# Nanobody mutations at a helix-and-strand site of a putative nucleotidyltransferase

A glutamate on a helix, with hydrophobic side chains on one side and a short strand nearby, marked the site studied here. The target was a putative nucleotidyltransferase from Cytophagales, possibly a single domain of it, and the binder was a nanobody (VHH). All structures and binding outcomes were computed, with none determined by experiment.

Target sequence: MMYGLAPADLEAITAVLRLFPEVEEALLFGSRAMGNYGPGSEIDLAIKGAALTFDQYLTLLVKLEELDGLHTIDAVHYETIKNADLRDRIRRVGVRIYSQPEKIKPHL

Starting nanobody: DVQLQASGGGSVQAGGSLRLSCVASQNINDYFLLGWYRQVPGSQRERVALIAGDIIRYAGSVEGRFTISRDNAKNSIYLQMNNLKPEDSAVYYCRANRGGSYWGQGTQVTVSS

Folding the sequences together gives this model.
């Protein structure tokens, strides 16, 4: 278990995120990222992607909520956060759980 | 901060109906996702119904029996629960999401056979 999440749970979340090419990264934050979660703790995600539209974000929220067997997911669109304290907390404690597949360059 | 107050719970016999209400302290049009969740002690919180924009979804166990709705004039969301079963007994929580999640304090529903 990583951050109180089974590998299958992380896989299910990332499978949804992959449906949206506009999502560049996702960060886990809140109690799970800090290690002070309880059995009923929700999953707090920061979704990074400047090109993600509001309608795409709503569709993403619904798909995440439809995942069976998971805790409640609270996903925020990072680039639209107006609360500076929340943005700063995500930067300080956020743990990256997803990124766009990167092209691997040979290092010669 | 947003405050949510849930009410309308109670005791009812199987086959009965209840209507839950959740009043928000701010305009509910400002929220991206509104929903109802339930929890039995010792279990994880279960999603029951949600509204996100024009999208409405239900848990399979309640589909056809429960209806989520909103009343923007009263800053409220509702859960109409028909044909209640003993397995619907739980504390019901409302949730509102706007760049962060806000939870009501819960209202108990008890369905006796």

Numbering runs sequentially along each chain rather than by an antibody scheme, and all mutations are in the binder.

In the starting model, that glutamate, target E65, formed a salt bridge with binder R95, accepted hydrogen bonds from Y37 and R47, and lay against L50. Neighboring target E66 paired with binder R57. Binder F32 covered target F54 and Y57, while L33 and I55 met target L61 and V62, respectively. Along the strand, CDR3 residues N97 and S101 hydrogen-bonded to target D74, and framework W103 touched target T72 and bonded to E42.

Each variant was built on and compared with the running best, initially the starting nanobody.

## I55V + S101A

I55V + S101A scored below the starting design. In CDR2, I55 had rested against target V62, and in CDR3, the backbone of S101 had bonded to target D74. The mutations removed only a methyl group and a hydroxyl, yet the variant could not be placed reliably, leaving its contacts unknown.

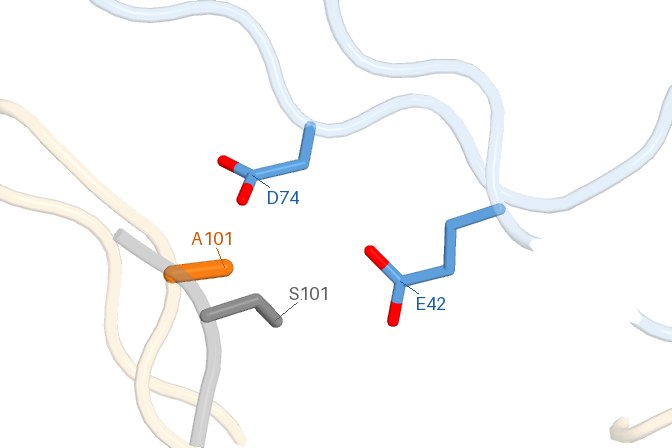
S101A near target E42 and D74, with the old side chain in gray, the new one in orange and target residues in blue. Each close-up shows one of several predicted models, with close polar atoms joined by dashes; the text counts only contacts that most of the models share.

## L33G + R57N

L33G + R57N was expected to reduce affinity sharply. Glycine removed the CDR1 side chain that had met target L61, and neutral asparagine could not reproduce the salt bridge from CDR2 to target E66. Either loss might explain why no dependable binding mode emerged.

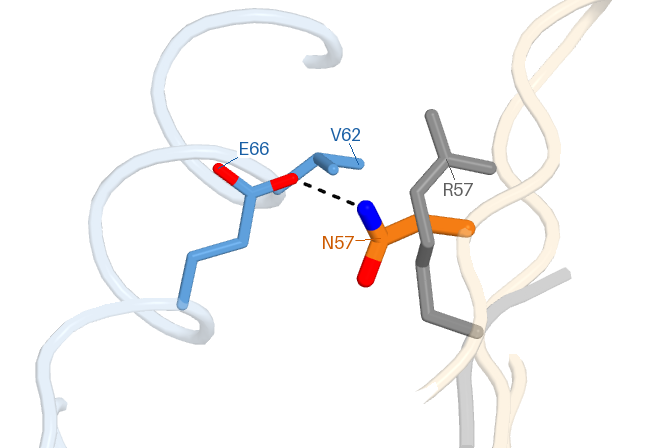
R57N beside target V62 and E66.

## L50I + S101D

The calculation disfavored L50I + S101D and left its orientation uncertain. L50, in CDR2, had lain against target E65, and isoleucine kept its size and hydrophobicity. Aspartate at 101 would bring negative charge toward target D74, a plausible but unisolated source of repulsion.

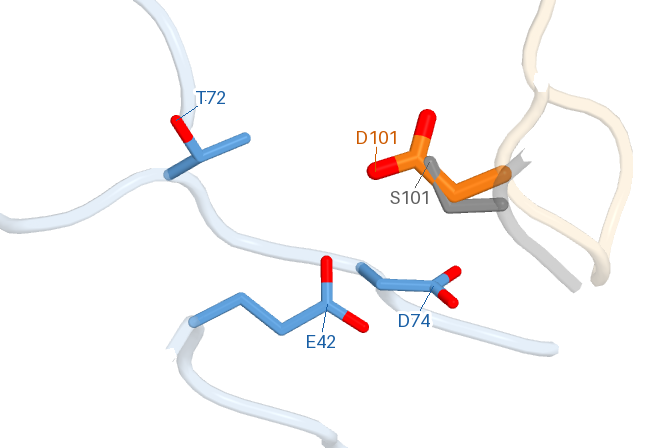
S101D with target E42, T72 and D74.

## G99R + S101Y

G99R + S101Y was predicted to diminish binding greatly. G99 had only grazed target V76, while S101 had bonded to D74. Two bulky side chains may have crowded CDR3 against the strand, although the model was too uncertain to show this.

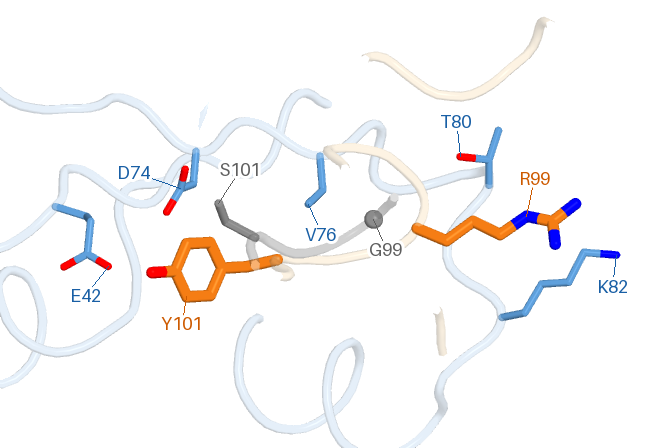
G99R and S101Y near target D74, V76 and T80.

## R95Y + S101H

R95Y + S101H scored below the running best. R95, in CDR3, had linked helix and strand by pairing with target E65, touching T72 and bonding to the I73 backbone. Tyrosine lacked its charge, and histidine enlarged the residue beside D74. No reliable placement was found.

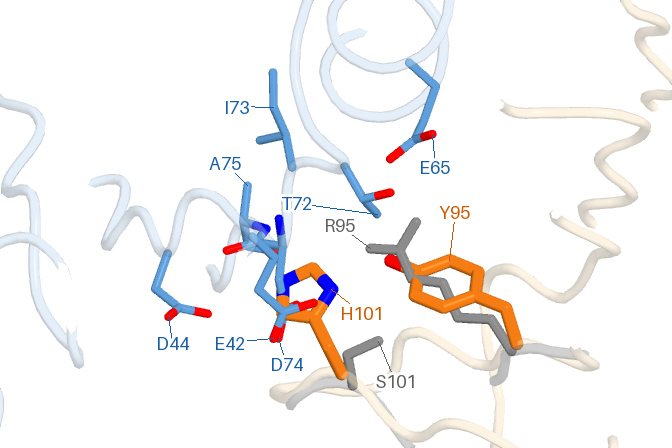
R95Y and S101H laid onto the earlier design's pose, with target E65, T72, I73 and D74.

## L50G + R95Y

L50G + R95Y was expected to be a much weaker binder. Both original residues had engaged target E65, L50 by packing and R95 by charge. Removing those interactions together probably left the glutamate poorly accommodated, and the complex was ill defined.

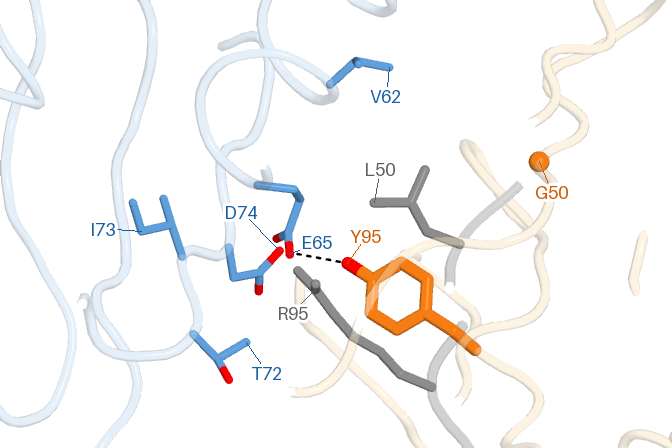
L50G and R95Y with target V62, E65 and I73.

## F32L + R95Q

F32L + R95Q was strongly disfavored by the calculation. Leucine offered less surface than the CDR1 ring that had covered target F54 and Y57. Glutamine could donate hydrogen bonds but could not form the salt bridge to E65. Without a trustworthy model, neither change could be singled out.

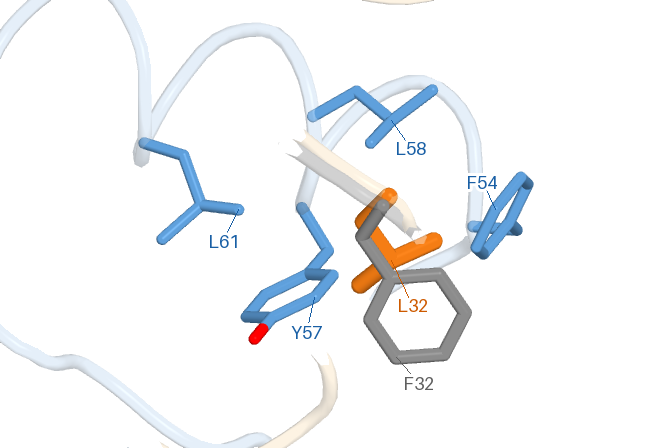
F32L laid onto the earlier design's pose, with target F54, Y57, L58 and L61.

## R57H + S101A

R57H + S101A scored far below the running best. Histidine, shorter than arginine and mostly neutral, was a doubtful partner for target E66, and alanine removed the hydroxyl near D74. The binding mode was unresolved, as it had been with the earlier replacement of R57.

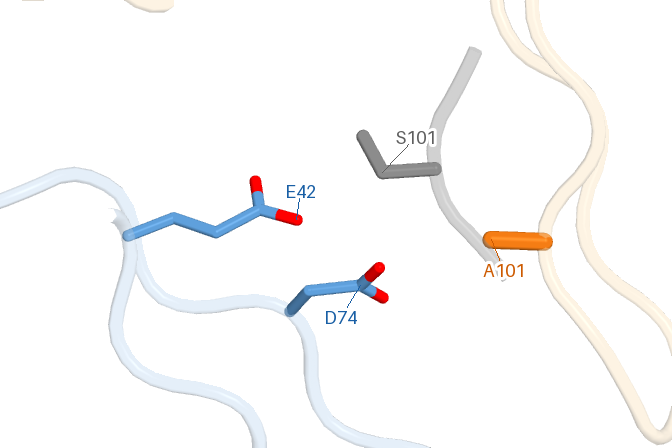
S101A beside target E42 and D74.

## I55R + S101Y

I55R + S101Y was predicted to diminish binding. A long, charged side chain replaced the hydrophobic contact with target V62, and an aromatic ring replaced the serine beside D74. Both were plausible mismatches, but no convincing arrangement emerged to distinguish them.

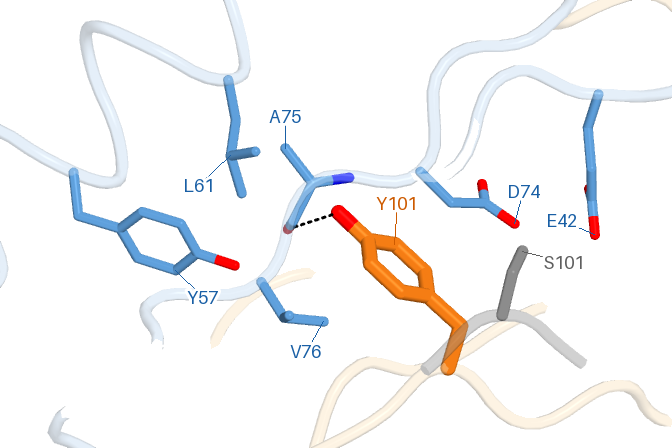
S101Y with target E42, D74, A75 and V76.

## Y31F + G100Q

Y31F + G100Q was expected to enhance affinity greatly and became the running best. CDR1 position 31 made no persistent target contact as either tyrosine or phenylalanine. CDR3 position 100 only brushed target D74 and V76, before and after. The contacts did not explain the gain, although an effect on loop conformation was possible.

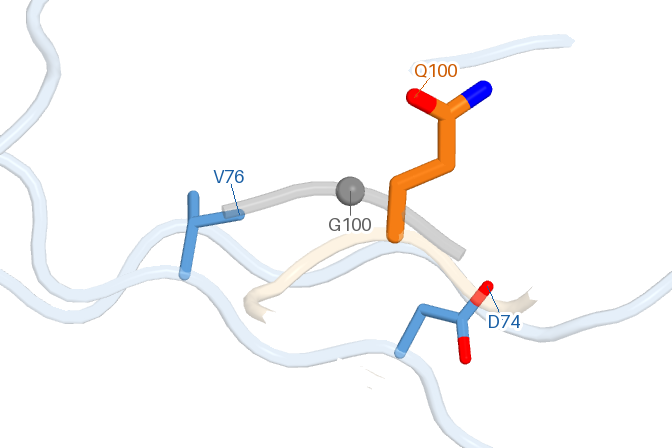
G100Q beside target D74 and V76.

## F32D + N97M

F32D + N97M scored above the running best, and both mutations were carried forward. F32 had pressed against target F54, Y57 and L58, whereas D32 only skimmed these and L61. N97 had hydrogen-bonded to target D74, and M97 instead lay against D74 and L61, a suitable partner for its flexible, nonpolar side chain.

Elsewhere, binder A52 and I55 gained contact with target L58, and G99 formed a backbone-to-backbone hydrogen bond with target A75. The nanobody may have settled more closely onto the site, but the contribution of each mutation was not separated.

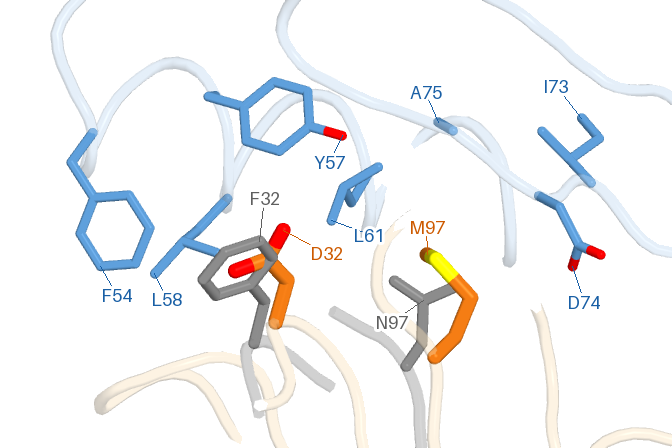
F32D and N97M with target F54, Y57, L58, L61 and D74.

## I55E + R95K

I55E + R95K was expected to be a far weaker binder and yielded no credible complex. I55 now lay against target L58, T59 and V62, a largely nonpolar patch ill suited to glutamate. R95 now bridged target E65 and D74 while bonding to the I73 backbone. Lysine retained the charge but lacked the broad guanidinium group that can serve several partners at once.

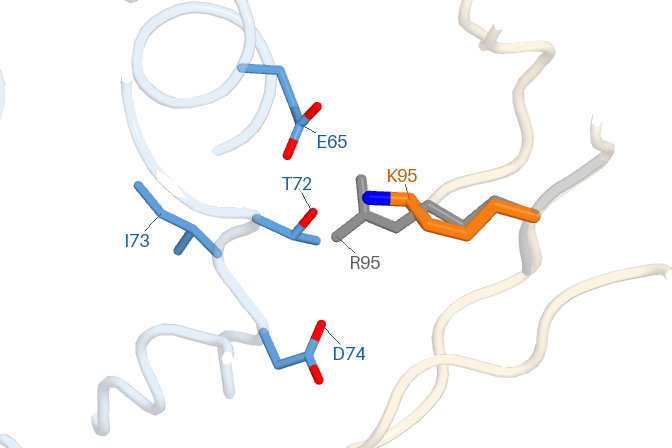
R95K laid onto the earlier design's pose, with target E65, I73 and D74.

## G53A + R95H

The calculation strongly disfavored G53A + R95H. G53, in CDR2, had made only a glancing contact with target L58, and alanine may have constrained the loop. Histidine at 95 probably lacked the reach and charge to link E65 with D74. The variant's position remained uncertain.

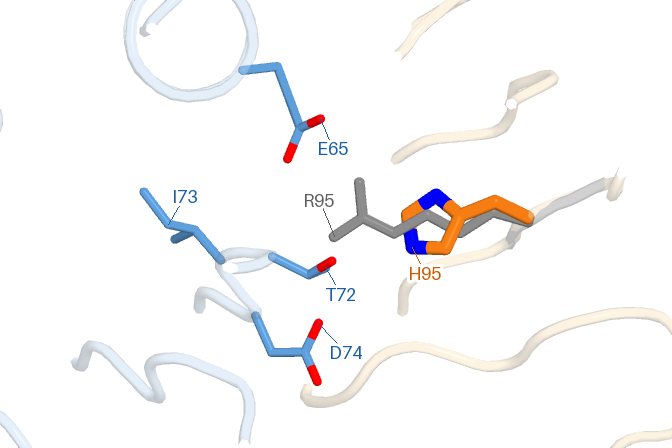
R95H laid onto the earlier design's pose, with target E65, I73 and D74.

## D32W + S101H

D32W + S101H was predicted to diminish binding substantially. Tryptophan added bulk where D32 had skimmed target F54, Y57, L58 and L61. S101 by now bonded to target D74 through its side chain as well as its backbone, a geometry histidine was unlikely to match. No new contacts could be assigned reliably.

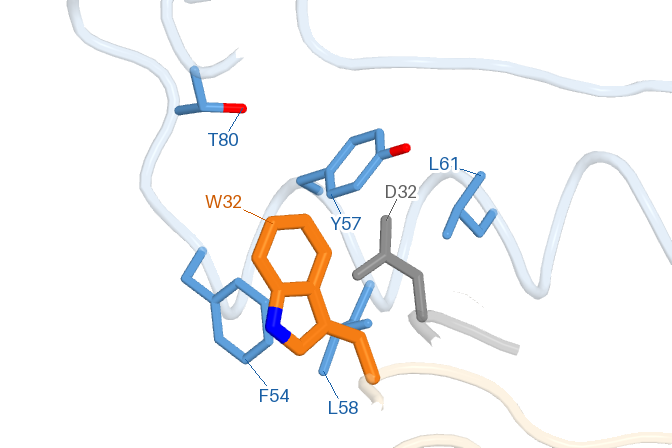
D32W with target F54, Y57, L58 and L61.

## F31N + G99N

F31N + G99N scored far below the running best. N31 touched target F54, where F31 had made no lasting contact, and N99 lay against target V76 in place of the backbone bond to A75. Binder L33 also shifted from target E65 to L61. A polar amide beside F54 may have been unfavorable, but these changes gave no clear explanation for so large a drop.

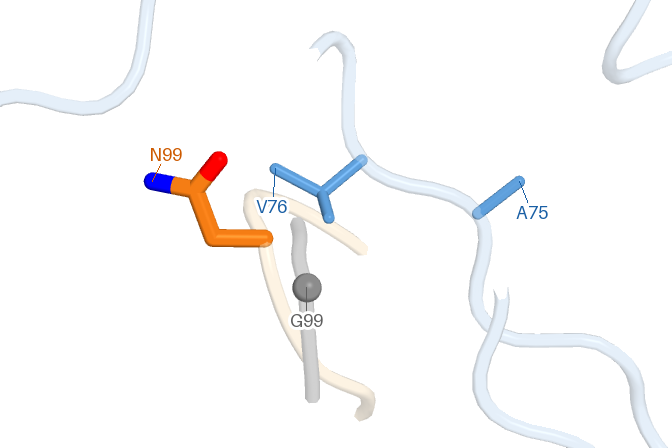
G99N beside target A75 and V76.

## R95M + G99V

R95M + G99V was expected to reduce affinity markedly, and its placement was unreliable. Methionine could supply neither the salt bridges to target E65 and D74 nor the hydrogen bond to I73. Branched valine may also have strained the loop where G99 had bonded to target A75.

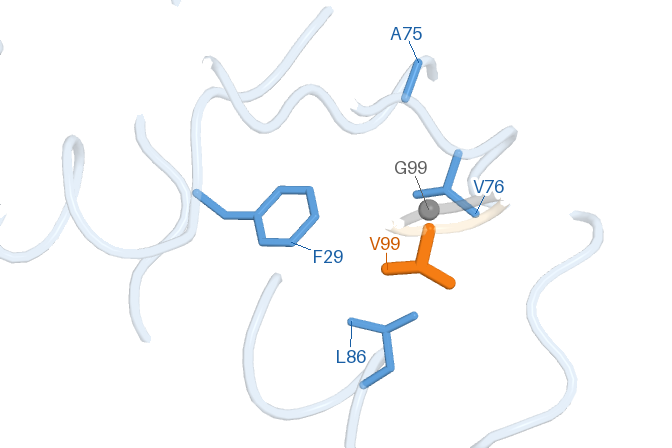
G99V laid onto the earlier design's pose, with target A75, V76 and L86.

## L50K + G99N

L50K + G99N was heavily disfavored by the calculation. The nanobody adopted a different pose, in which position 50 left target V62 and E65 and only grazed L61, D74 and A75. Position 99 lost its bond to A75 and brushed N83, D85, L86 and R89. Despite the nearby glutamate, a charge may have been unwelcome where leucine had been packed.

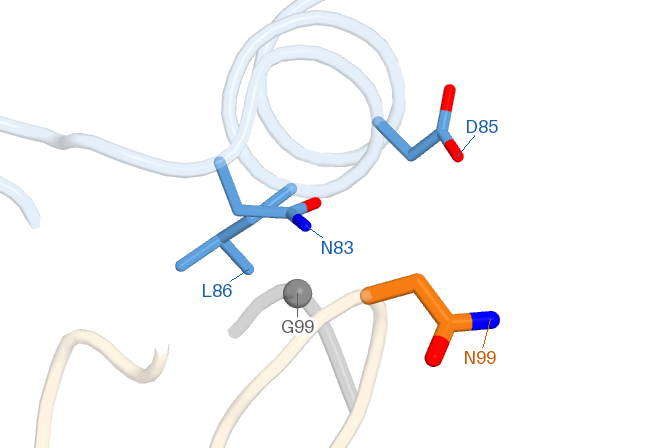
G99N with target N83, D85 and L86, the old binder laid onto the new pose.

## L50I + G99N

L50I + G99N was predicted to boost binding and became the running best. I50 preserved the contacts with target V62 and E65, while N99 exchanged the backbone bond to A75 for packing against V76 and L86.

This variant differed from the preceding one only at position 50, so isoleucine was strongly preferred there over lysine. Both mutations had previously appeared in lower-scoring pairs, showing that a poor result for a pair need not rule out each member.

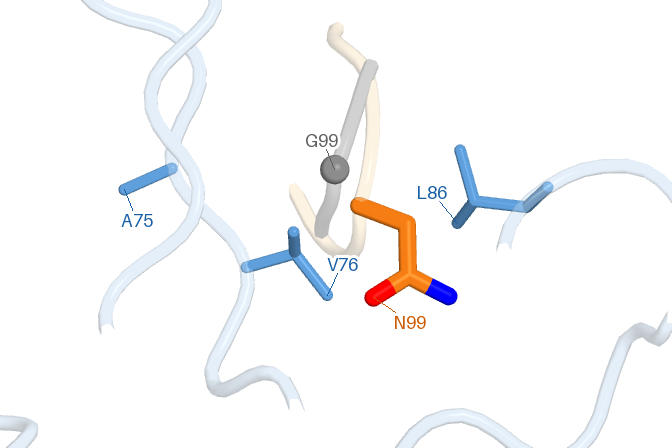
G99N with target A75, V76 and L86.

## D32N + L33K

D32N + L33K was expected to be a much weaker binder. N32 rested against target Y57, where D32 had made only light contacts. L33 had lain against target E65, and K33 formed a salt bridge with it while touching L61. Binder Y37 gained packing against E65, but N99 lost target V76. The new ion pair may not have repaid the cost of burying lysine beside a glutamate already paired with R95.

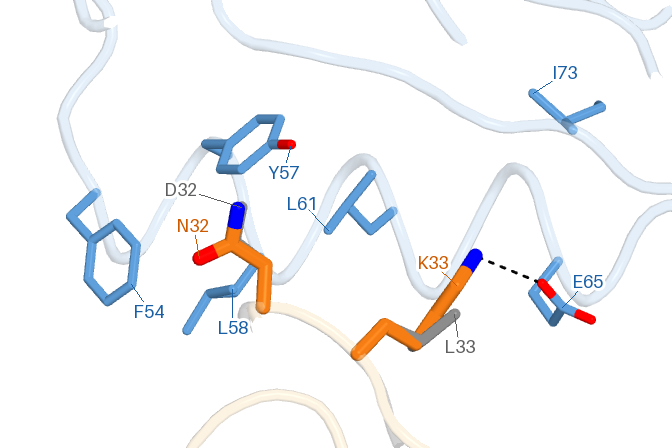
D32N and L33K with target Y57, L61 and E65.

## Final design

The best design overall carried Y31F + F32D + L50I + N97M + G99N + G100Q. It scored far above the starting nanobody, and its interface was predicted with confidence.

Final nanobody: DVQLQASGGGSVQAGGSLRLSCVASQNINDFDLLGWYRQVPGSQRERVAIIAGDIIRYAGSVEGRFTISRDNAKNSIYLQMNNLKPEDSAVYYCRAMRNQSYWGQGTQVTVSS

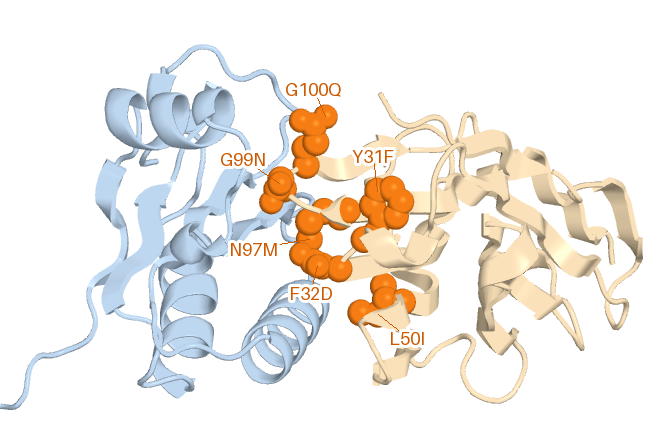
The final complex, with the target in pale blue, the binder in pale orange and side chains that differ from the start as orange spheres.

## What the predictions favored at this site

The predictions favored precise polar partners for the target's acidic residues. Binder R95 bridged target E65 and D74 and bonded to the I73 backbone, Y37 and R47 hydrogen-bonded to E65, R57 paired with E66, and S101 held D74. Every variant that replaced R95, R57 or S101 scored lower, although each carried a second mutation.

Around this network, the calculation favored nonpolar side chains. Binder A52 and I55 covered target L58, I50 and I55 met V62, M97 met L61, L33 flanked E65, and W103 rested on T72. N99 extended the interface to target V76 and L86. An aromatic residue at binder position 32 was dispensable, and the gain with F31 and Q100 remained unexplained.

The predictions argued against large side chains at binder position 101 and against charges at the packing positions 33, 50 and 55. Even a new salt bridge to target E65 did not ensure higher predicted affinity.